Engineer: A valine at the very end of the target chain sits in this site, along with several aromatic side chains. The target is a peptidoglycan binding-like domain-containing protein from Streptomyces, and the binder is a nanobody.

Target: MTHHHKAATVLAAGLLAATAATGVAATTASAAEPTAPSVSASCSWRTNLGFYCGYDTRNVYSDYGDSGRQVKEIQALLRFRGIGIGPDGIDGRFGKDTRSAVKKFQRSWHLNDDGIVGPNTWTYLRTGV

Starting nanobody: EVQLVESGGGLVQAGGFLRLSCELRGSVSSSDGFAWFRQAPGKEREFVAGMGLNTFYAEFVKGRFTISRDNAKSTVYLQMSSLKPEDTAIYFCARHEPPRRRNPPSPPVYWGRGTQVTVSS

Predicted complex (target, then binder):
């Protein structure tokens, strides 16, 4: 192991003038702020389908415990409308957070809020605003 | 009967601003969803902005447009800024009513006639 040349310098604070400039950059590093809609989940309107977020064009019945691209599509369609889907994001796993988001969506449309994505819930995910 | 009347379209130079209005005639509920769509000649209608539980936007908007509403005036707006020639289209207002019963086959939708927006380079 070479000594941090210093390496030292460990890079770290190092190097004052530069660190001064880079240190200030940290003040703007609030990039952790969630601001824009998910880029990986951008959704567009398609004739004959409705909203499509890039994961699955099929409207597969989905419930707690399911996984796959259809679950990613559900999660993306919910997030697109600003409904929180939990910290794991669009992970394709239909867990508690996805079920809660589905129920919130269903309630906003006066659907049965059973947390199950069947034909009626799919229709509203695809075409409802 | 619900009617939607769009206005505010016109000719504007690139980089310009427009505010589209959609006057809502008839009963308006706080639970109604509203949207703006657009259609250029020879193209399919595409989503621009929506206001349901939250506001949300098509990717191409990139912060340039804002949907809002004024309940006192029964009006929904689309504030458009940094307009580009590719924004040239007929803009349509849409109203999505919550269904009267659970598990309906599709949401009721009402469309306006549209208002033309033309952005010159």
């Amino acid at each position: 192991m070479t000594h941090h040349h210093k390496a030292a310098t460990v890079l770290a604070a190092g190097l004052l003038a530069a660190t001064a400039a880079t240190g200030v950059a940290a003040t703007t590093a609030s990039a952790a702020e969630p601001t824009a809609p998910s880029v990986s989940a951008s959704c567009s309107w398609r004739t004959n389908l409705g909203f499509y977020c890039g994961y699955d064009t099929r409207n597969v019945y989905s419930d707690y415990g399911d996984s796959g691209r259809q679950v990613k599509e559900i999660q993306a369609l919910l997030r697109f409308r600003g409904i929180g889907i939990g910290p794991d994001g669009i992970d394709g796993r239909f867990g508690k957070d996805t079920r809660s988001a589905v129920k919130k969506f269903q309630r906003s449309w006066h659907l049965n809020d059973d947390g199950i994505v069947g034909p009626n819930t799919w229709t509203y995910l695809r075409t409802g605003v | 009967e619900v009617q939607l009347v769009e206005s505010g379209g016109g000719l504007v130079q690139a980089g310009g601003f427009l505010r589209l209005s959609c006057e809502l005639r008839g009963s308006v509920s706080s639970s109604d969803g509203f949207a703006w769509f657009r259609q250029a000649p020879g193209k399919e209608r595409e989503f621009v902005a929506g206001m349901g539980l939250n506001t949300f936007y098509a990717e191409f908007v990139k912060g340039r447009f804002t949907i809002s509403r004024d309940n006192a005036k029964s009006t929904v707006y689309l504030q458009m800024s940094s307009l580009k020639p590719e924004d040239t289209a007929i803009y349509f207002c849409a109203r999505h009513e919550p269904p009267r019963r659970r598990n309906p086959p599709s949401p009721p939708v009402y469309w306006g006639r549209g208002t033309q927006v033309t952005v010159s380079s």

How do they meet?

Analyst: All structures and binding outcomes here are computed predictions, not measurements. Numbering runs sequentially along each chain rather than by an antibody scheme. That valine, target Val129, touches all three binder loops: Ala35 in CDR1, Phe56 in CDR2 and His96 in CDR3. CDR3 also covers target Trp109 and Tyr124, while the binder's framework meets target Trp45, Phe51 and Phe80.

Engineer: Binder Ala35 rests against that valine. Is Ala35→Ile likely to make the nanobody stickier?

Analyst: No, likely much less sticky, so the starting design remains the running best. Isoleucine still touches target Val129, but the binder shifts position, which suggests too little room for a larger, branched side chain.

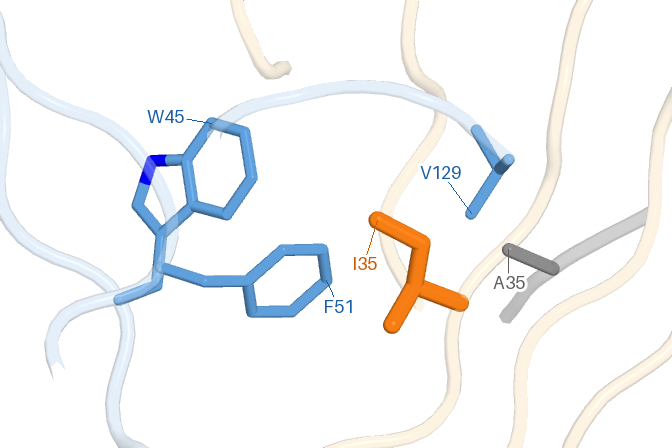
Ala35→Ile with target Trp45, Phe51 and Val129, showing the old side chain in gray, the new in orange and target residues in blue. Here and below, any dashes link polar atoms that lie close in one sampled model; the text follows the consensus of the predictions, so the two can differ.

Engineer: Binder Phe56 lies against target Phe80, Arg81 and Val129. Briefly, what does Phe56→Leu do to binding?

Analyst: It greatly impairs predicted binding, and phenylalanine stays. Leucine reaches target Phe80 and Arg81 but misses Val129. The pose moves, and binder Leu53 leaves target Ile83. Being hydrophobic is apparently insufficient without the ring's reach.

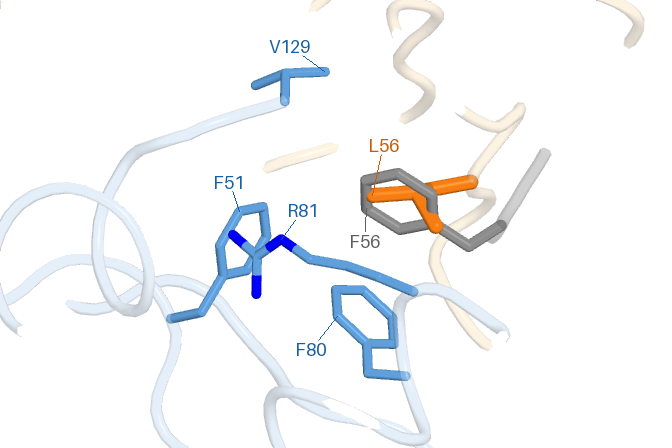
Phe56→Leu with target Phe51, Phe80, Arg81 and Val129.

Engineer: In CDR3, Pro98 only grazes target Trp109 and His110. Can Pro98→Gln be regarded as beneficial?

Analyst: Yes, it is predicted to be beneficial, and this candidate becomes the running best. Glutamine settles against both residues and hydrogen-bonds to target His110 and the backbone of Ser108. Its amide probably helps by engaging polar groups that proline's ring cannot.

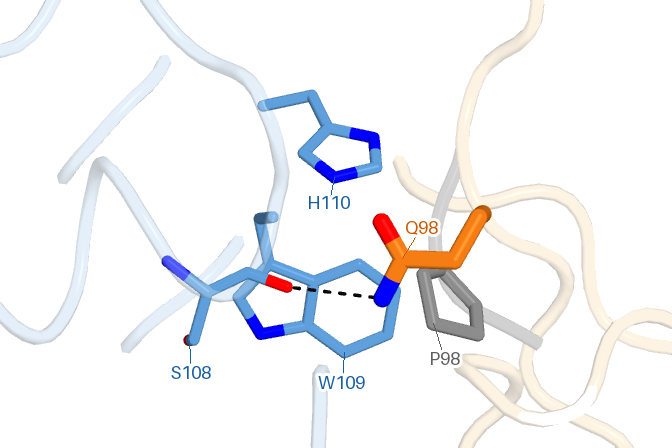
Pro98→Gln with target Ser108, Trp109 and His110.

Engineer: Binder Phe56 still spans target Phe80, Arg81 and Val129. Is the Phe56→Ile candidate predicted to be the better binder?

Analyst: No, predicted far worse, and it is dropped. Isoleucine also misses target Val129. The binder shifts, bringing its Trp111 onto target Trp45 but losing hydrogen bonds to target Thr47 and Gly82. A branched aliphatic side chain again seems a poor substitute for the flat ring.

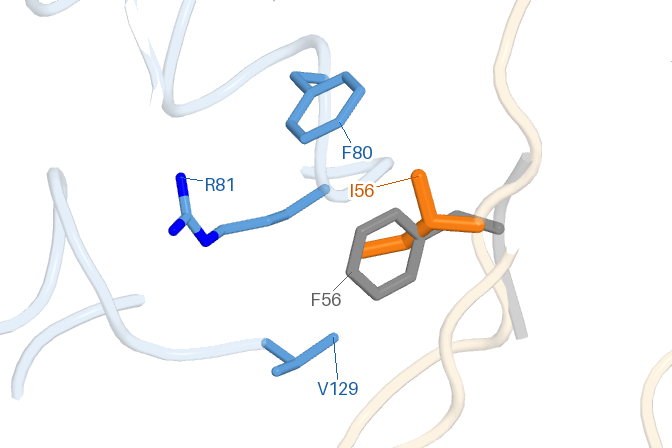
Phe56→Ile with target Phe80, Arg81 and Val129, the old binder overlaid on the new pose.

Engineer: Gly52 in CDR2 hardly meets target Val129. Is binding gained or reduced with Gly52→Lys?

Analyst: Gained, in the prediction, so Lys52 joins Gln98 in the running best. Lysine lies along target Ser108, Trp109 and Val129 and hydrogen-bonds to the Ser108 backbone. Binder Asn103 also gains a backbone hydrogen bond with target His110. Lysine's carbon chain plausibly fills vacant space while its tip finds a polar partner.

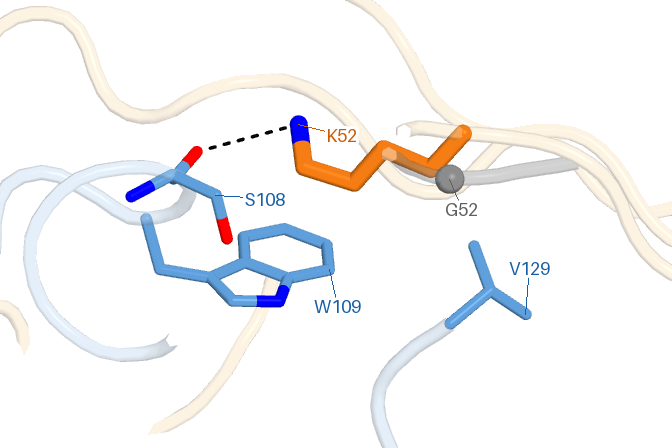
Gly52→Lys with target Ser108, Trp109 and Val129.

Engineer: Binder Phe56 covers target Phe80, Arg81 and Val129, binder Tyr57 brushes that Phe80, and binder Arg102 hydrogen-bonds to target Asn112. Is binding enhanced by Phe56→Asn + Tyr57→Glu + Arg102→His?

Analyst: No, modelled binding is sharply diminished, and none is kept. No new side chain holds a stable target contact, and binder Lys52 and Leu53 lose some packing. Removing the Phe56 ring is a reasonable suspect, but this candidate cannot separate the mutations.

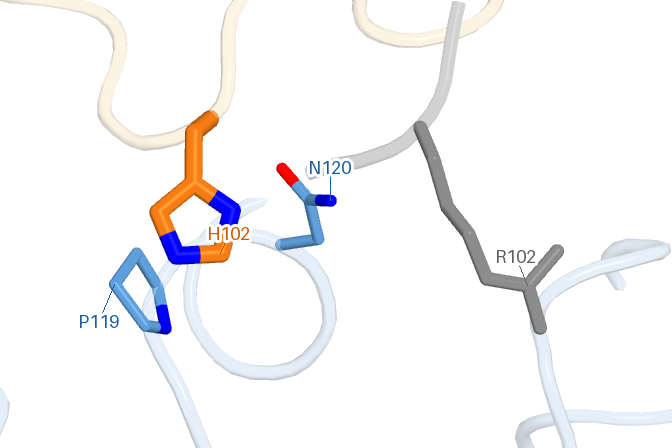
Arg102→His with target Pro119 and Asn120, the old binder overlaid on the new pose.

Engineer: CDR3's Pro105 skims target Asn120, Thr123 and Tyr124. Is Pro105→Leu likely to make the binder stickier?

Analyst: No, likely far less sticky, so proline stays. Leucine only grazes target Tyr124. Contacts elsewhere are both gained and lost, with binder Asn103 giving up its backbone bond to target His110. Proline restricts backbone rotation, so it may be holding the loop in shape.

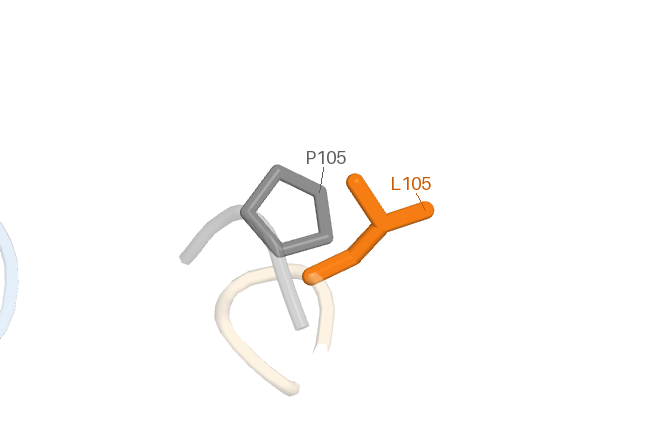
Pro105→Leu, the old binder overlaid on the new pose, with no target residue near enough to draw.

Engineer: Glu97 in CDR3 has only marginal contact with target Trp109. Briefly, Glu97→Leu and binding?

Analyst: No predicted effect, and the running best stands. Leucine is just as peripheral, probably leaving its hydrophobic surface little to cover. A hydrogen bond from binder Glu59 to target Ser42 disappears without evident cost.

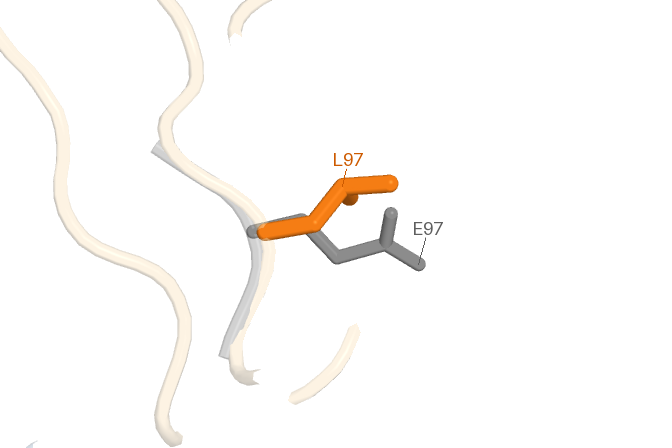
Glu97→Leu, with no target residue near enough to draw.

Engineer: Arg102 in CDR3 hydrogen-bonds to target Asn112. Can Arg102→Ala be regarded as beneficial?

Analyst: No, it is predicted to be inconsequential and is not carried forward. Alanine loses that bond and merely brushes target His110. The bond may be worth little because water can satisfy the same groups.

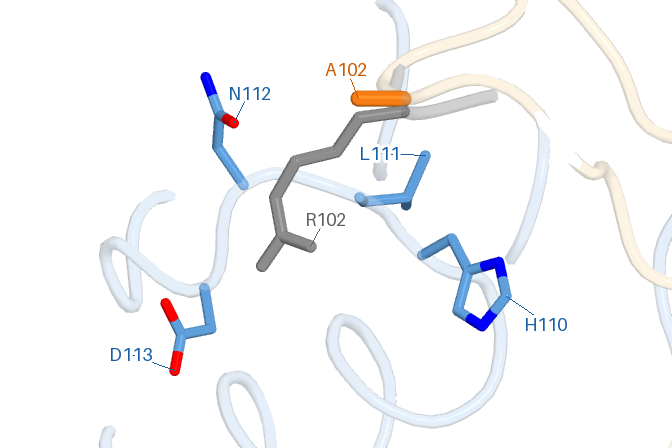
Arg102→Ala with target His110, Leu111, Asn112 and Asp113.

Engineer: Next door, binder Arg101 scarcely reaches target His110. Is the Arg101→Ile candidate predicted to bind better?

Analyst: No, predicted comparable, so arginine remains. Isoleucine makes no lasting target contact, and neither side chain appears to contribute much to the interface.

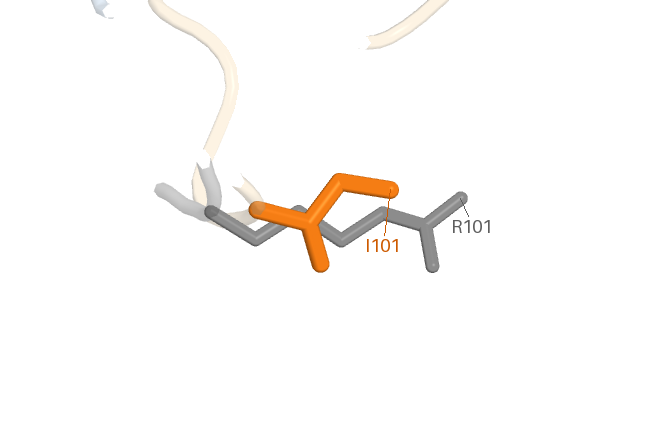
Arg101→Ile, with no target residue close enough to show.

Engineer: CDR3's Pro107 sits against target Trp109 and Tyr124. Is binding gained or reduced with Pro107→Ala?

Analyst: Neither; computed binding is about unchanged, and proline is retained. Alanine leaves target Trp109 but still rests on Tyr124, hydrogen-bonding to it through the binder backbone. Target Val129 trades contact with binder Lys52 for Ala35. These gains and losses may cancel.

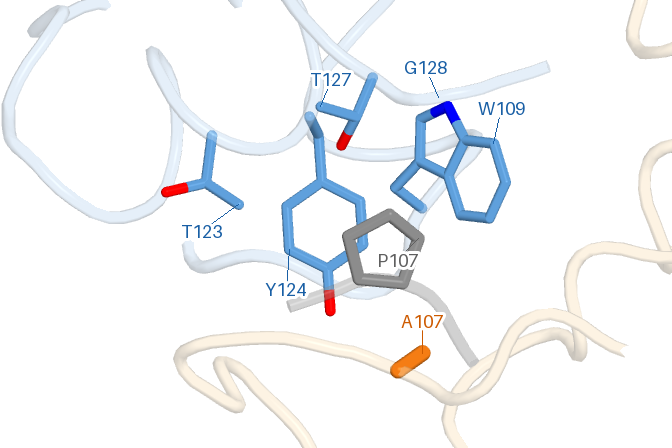
Pro107→Ala with target Trp109, Thr123, Tyr124, Thr127 and Gly128.

Engineer: The backbone of CDR3's Ser106 hydrogen-bonds to target Tyr124. Is binding enhanced by Ser106→Gln?

Analyst: No, it is predicted to be essentially unaltered, and the running best holds. Glutamine keeps the bond, presumably because it comes from the backbone. Elsewhere, hydrogen bonds to target Ser42, Asn112 and Asn120 go and one to Leu111 appears, with little net effect.

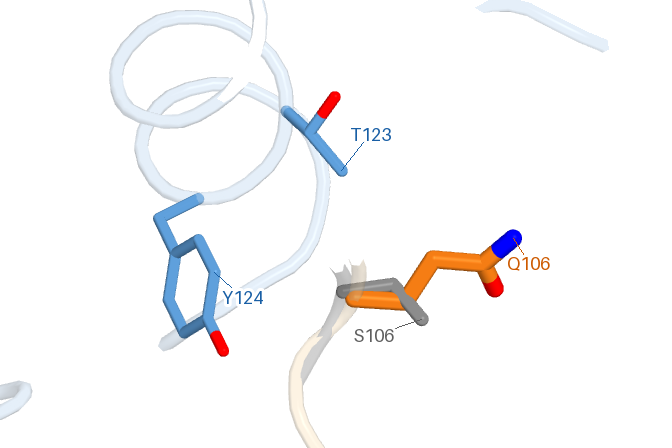
Ser106→Gln with target Thr123 and Tyr124.

Engineer: Take that same serine, with its bond to target Tyr124. Is Ser106→Ala likely to make the binder stickier?

Analyst: No, likely unchanged, and it is not adopted. Alanine only skims target Thr123 and Tyr124, without the backbone bond, and binder Asn54 loses its hold on target Gly82. The bond at binder position 106 therefore looks dispensable.

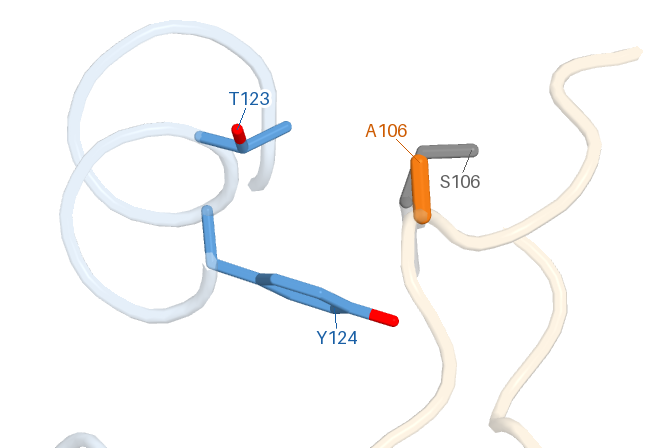
Ser106→Ala with target Thr123 and Tyr124.

Engineer: Gly33 in CDR1 grazes target Val129. Binder Gln98 hydrogen-bonds to target Ser108 and His110, and binder Arg102 to target Asn112. Briefly, Gly33→Trp + Gln98→Asn + Arg102→Ser and binding?

Analyst: Together they badly impair predicted binding and are discarded. Tryptophan presses on target Trp109, Gly128 and Val129, while binder Lys52 and Phe56 lose that valine. The shorter asparagine touches target His110 without either hydrogen bond, and serine hardly reaches it. Crowding and lost bonds could both contribute.

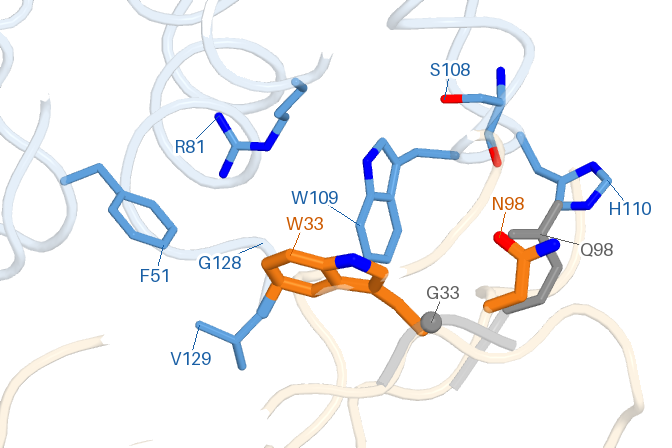
Gly33→Trp + Gln98→Asn with target residues including Ser108, Trp109, His110 and Val129.

Engineer: And Gly33→Trp alone, starting from glycine's faint contact with target Val129? Can that be regarded as beneficial?

Analyst: No, it is predicted to be strongly detrimental even alone, so glycine stays. Tryptophan meets target Trp109 and Val129, and that valine gains binder Ala35 and Phe37 but loses Lys52. Hydrogen bonds from binder Gln98 to target Ser108 and binder Ser106 to target Tyr124 also go. The bulky ring probably disrupts the surrounding fit.

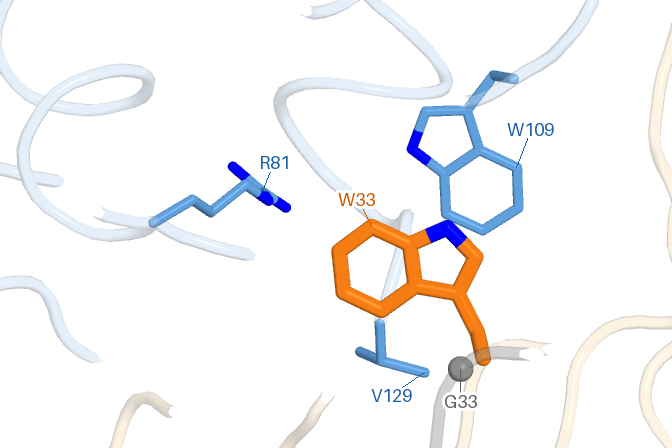
Gly33→Trp with target Arg81, Trp109 and Val129.

Engineer: Binder Lys52 bonds to target Ser108 and touches Trp109 and Val129. Binder His96 rests on target Trp109, Gly128 and Val129, while binder Pro105 skims target Asn120, Thr123 and Tyr124. Is Lys52→Trp + His96→Gln + Pro105→Gln predicted to bind better?

Analyst: No, predicted far worse, leaving the running best as it is. Tryptophan spreads farther, onto target Arg81, Ile83 and Phe105, but lacks the Ser108 bond, which binder Gln98 also loses. Binder Gln96 touches only target Val129, bonding to its backbone, and binder Gln105 has no stable contact. Losing the proline may matter again, though no mutation can be singled out.

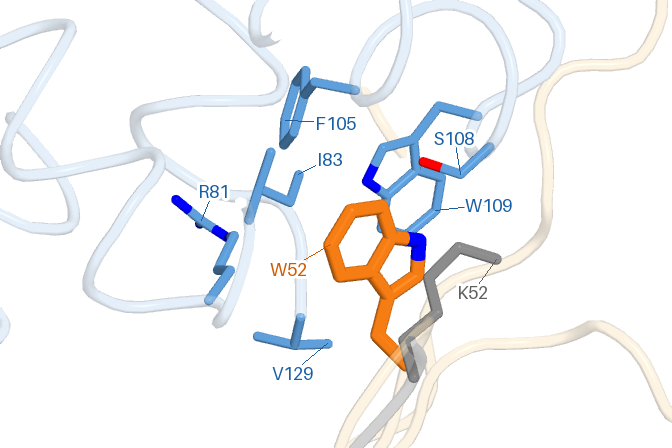
Lys52→Trp with target Arg81, Ile83, Phe105, Ser108, Trp109 and Val129.

Engineer: Within CDR3, His96 lies on target Trp109, Gly128 and Val129, binder Ser106 bonds to target Tyr124, and binder Pro108 has no consistent contact. Is binding gained or reduced with His96→Phe + Ser106→Glu + Pro108→Lys?

Analyst: Gained, by prediction, and all three enter the running best. Phenylalanine keeps histidine's partners, glutamate keeps the backbone bond, and lysine finds no steady partner. Binder Asn103 gains a hydrogen bond to target Asn120 and binder Pro104 meets target Leu111, though binder Arg102 and Pro107 give up some contact. A less polar ring may suit the tryptophan and valine better, but the credit belongs to the combination.

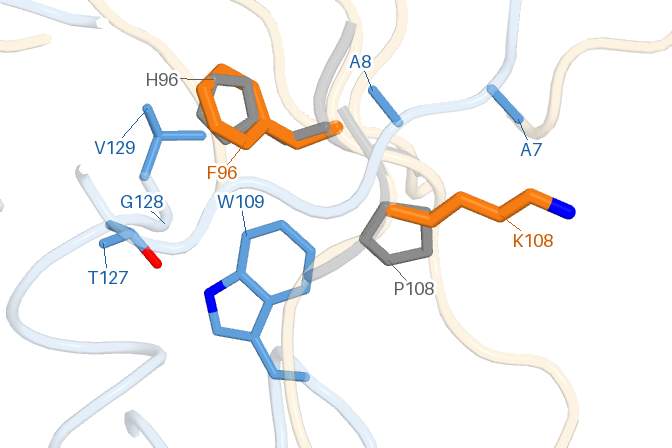
His96→Phe + Pro108→Lys with target residues including Trp109, Thr127, Gly128 and Val129, the old binder overlaid on the new pose.

Engineer: Binder Phe56 continues to touch target Phe80, Arg81 and Val129. Is binding enhanced by Phe56→Asp?

Analyst: No, predicted binding is greatly diminished, and phenylalanine is kept. Aspartate touches only target Phe80 and forms no salt bridge with Arg81. A short, charged side chain seems ill suited to this largely nonpolar surface, despite the nearby positive charge.

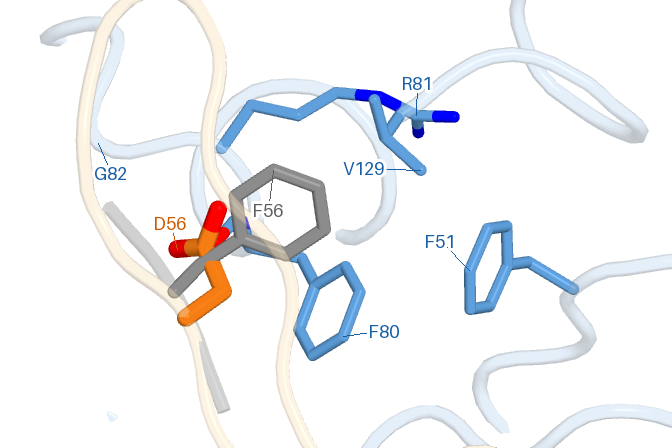
Phe56→Asp with target Phe51, Phe80, Arg81, Gly82 and Val129.

Engineer: Which candidate is best overall?

Analyst: The one carrying Gly52→Lys + His96→Phe + Pro98→Gln + Ser106→Glu + Pro108→Lys. It is predicted to bind far better than the starting nanobody, with a confidently modelled interface.

Final nanobody: EVQLVESGGGLVQAGGFLRLSCELRGSVSSSDGFAWFRQAPGKEREFVAGMKLNTFYAEFVKGRFTISRDNAKSTVYLQMSSLKPEDTAIYFCARFEQPRRRNPPEPKVYWGRGTQVTVSS

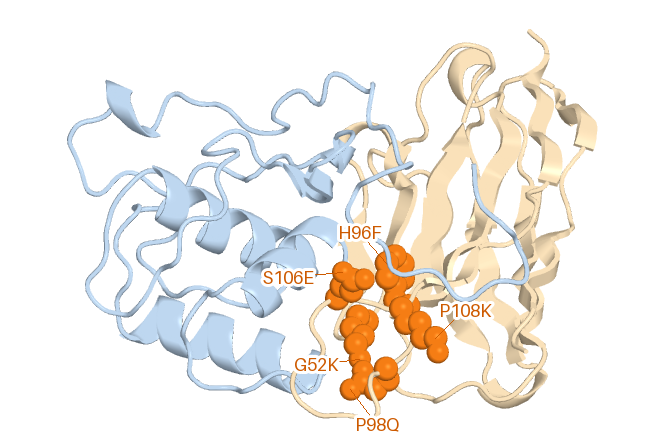
The whole final complex, with the target pale blue, the binder pale orange and side chains that differ from the start as orange spheres.

Engineer: What does this target want from a binder?

Analyst: The predictions favor a close fit around target Trp109 and Val129, bordered by hydrogen bonds. On the binder, that means phenylalanine at 56, bridging target Phe80, Arg81 and Val129, and long side chains with polar tips, Lys52 and Gln98, reaching the target's Ser108 backbone. A ring appears to suit binder position 96, though phenylalanine is supported only in combination. Binder Phe37, Phe47, Leu53 and Pro104 add nonpolar contact, and Glu44, Asn54 and Asn103 add hydrogen bonds, but no candidate varies them.

The predictions disfavor aliphatic or small polar replacements for binder Phe56 and added bulk at Gly33 or Ala35, and they favor keeping Pro105 despite its scant contact. The single mutations at binder positions 97, 101, 102, 106 and 107 make little predicted difference, so those positions appear to offer the most freedom.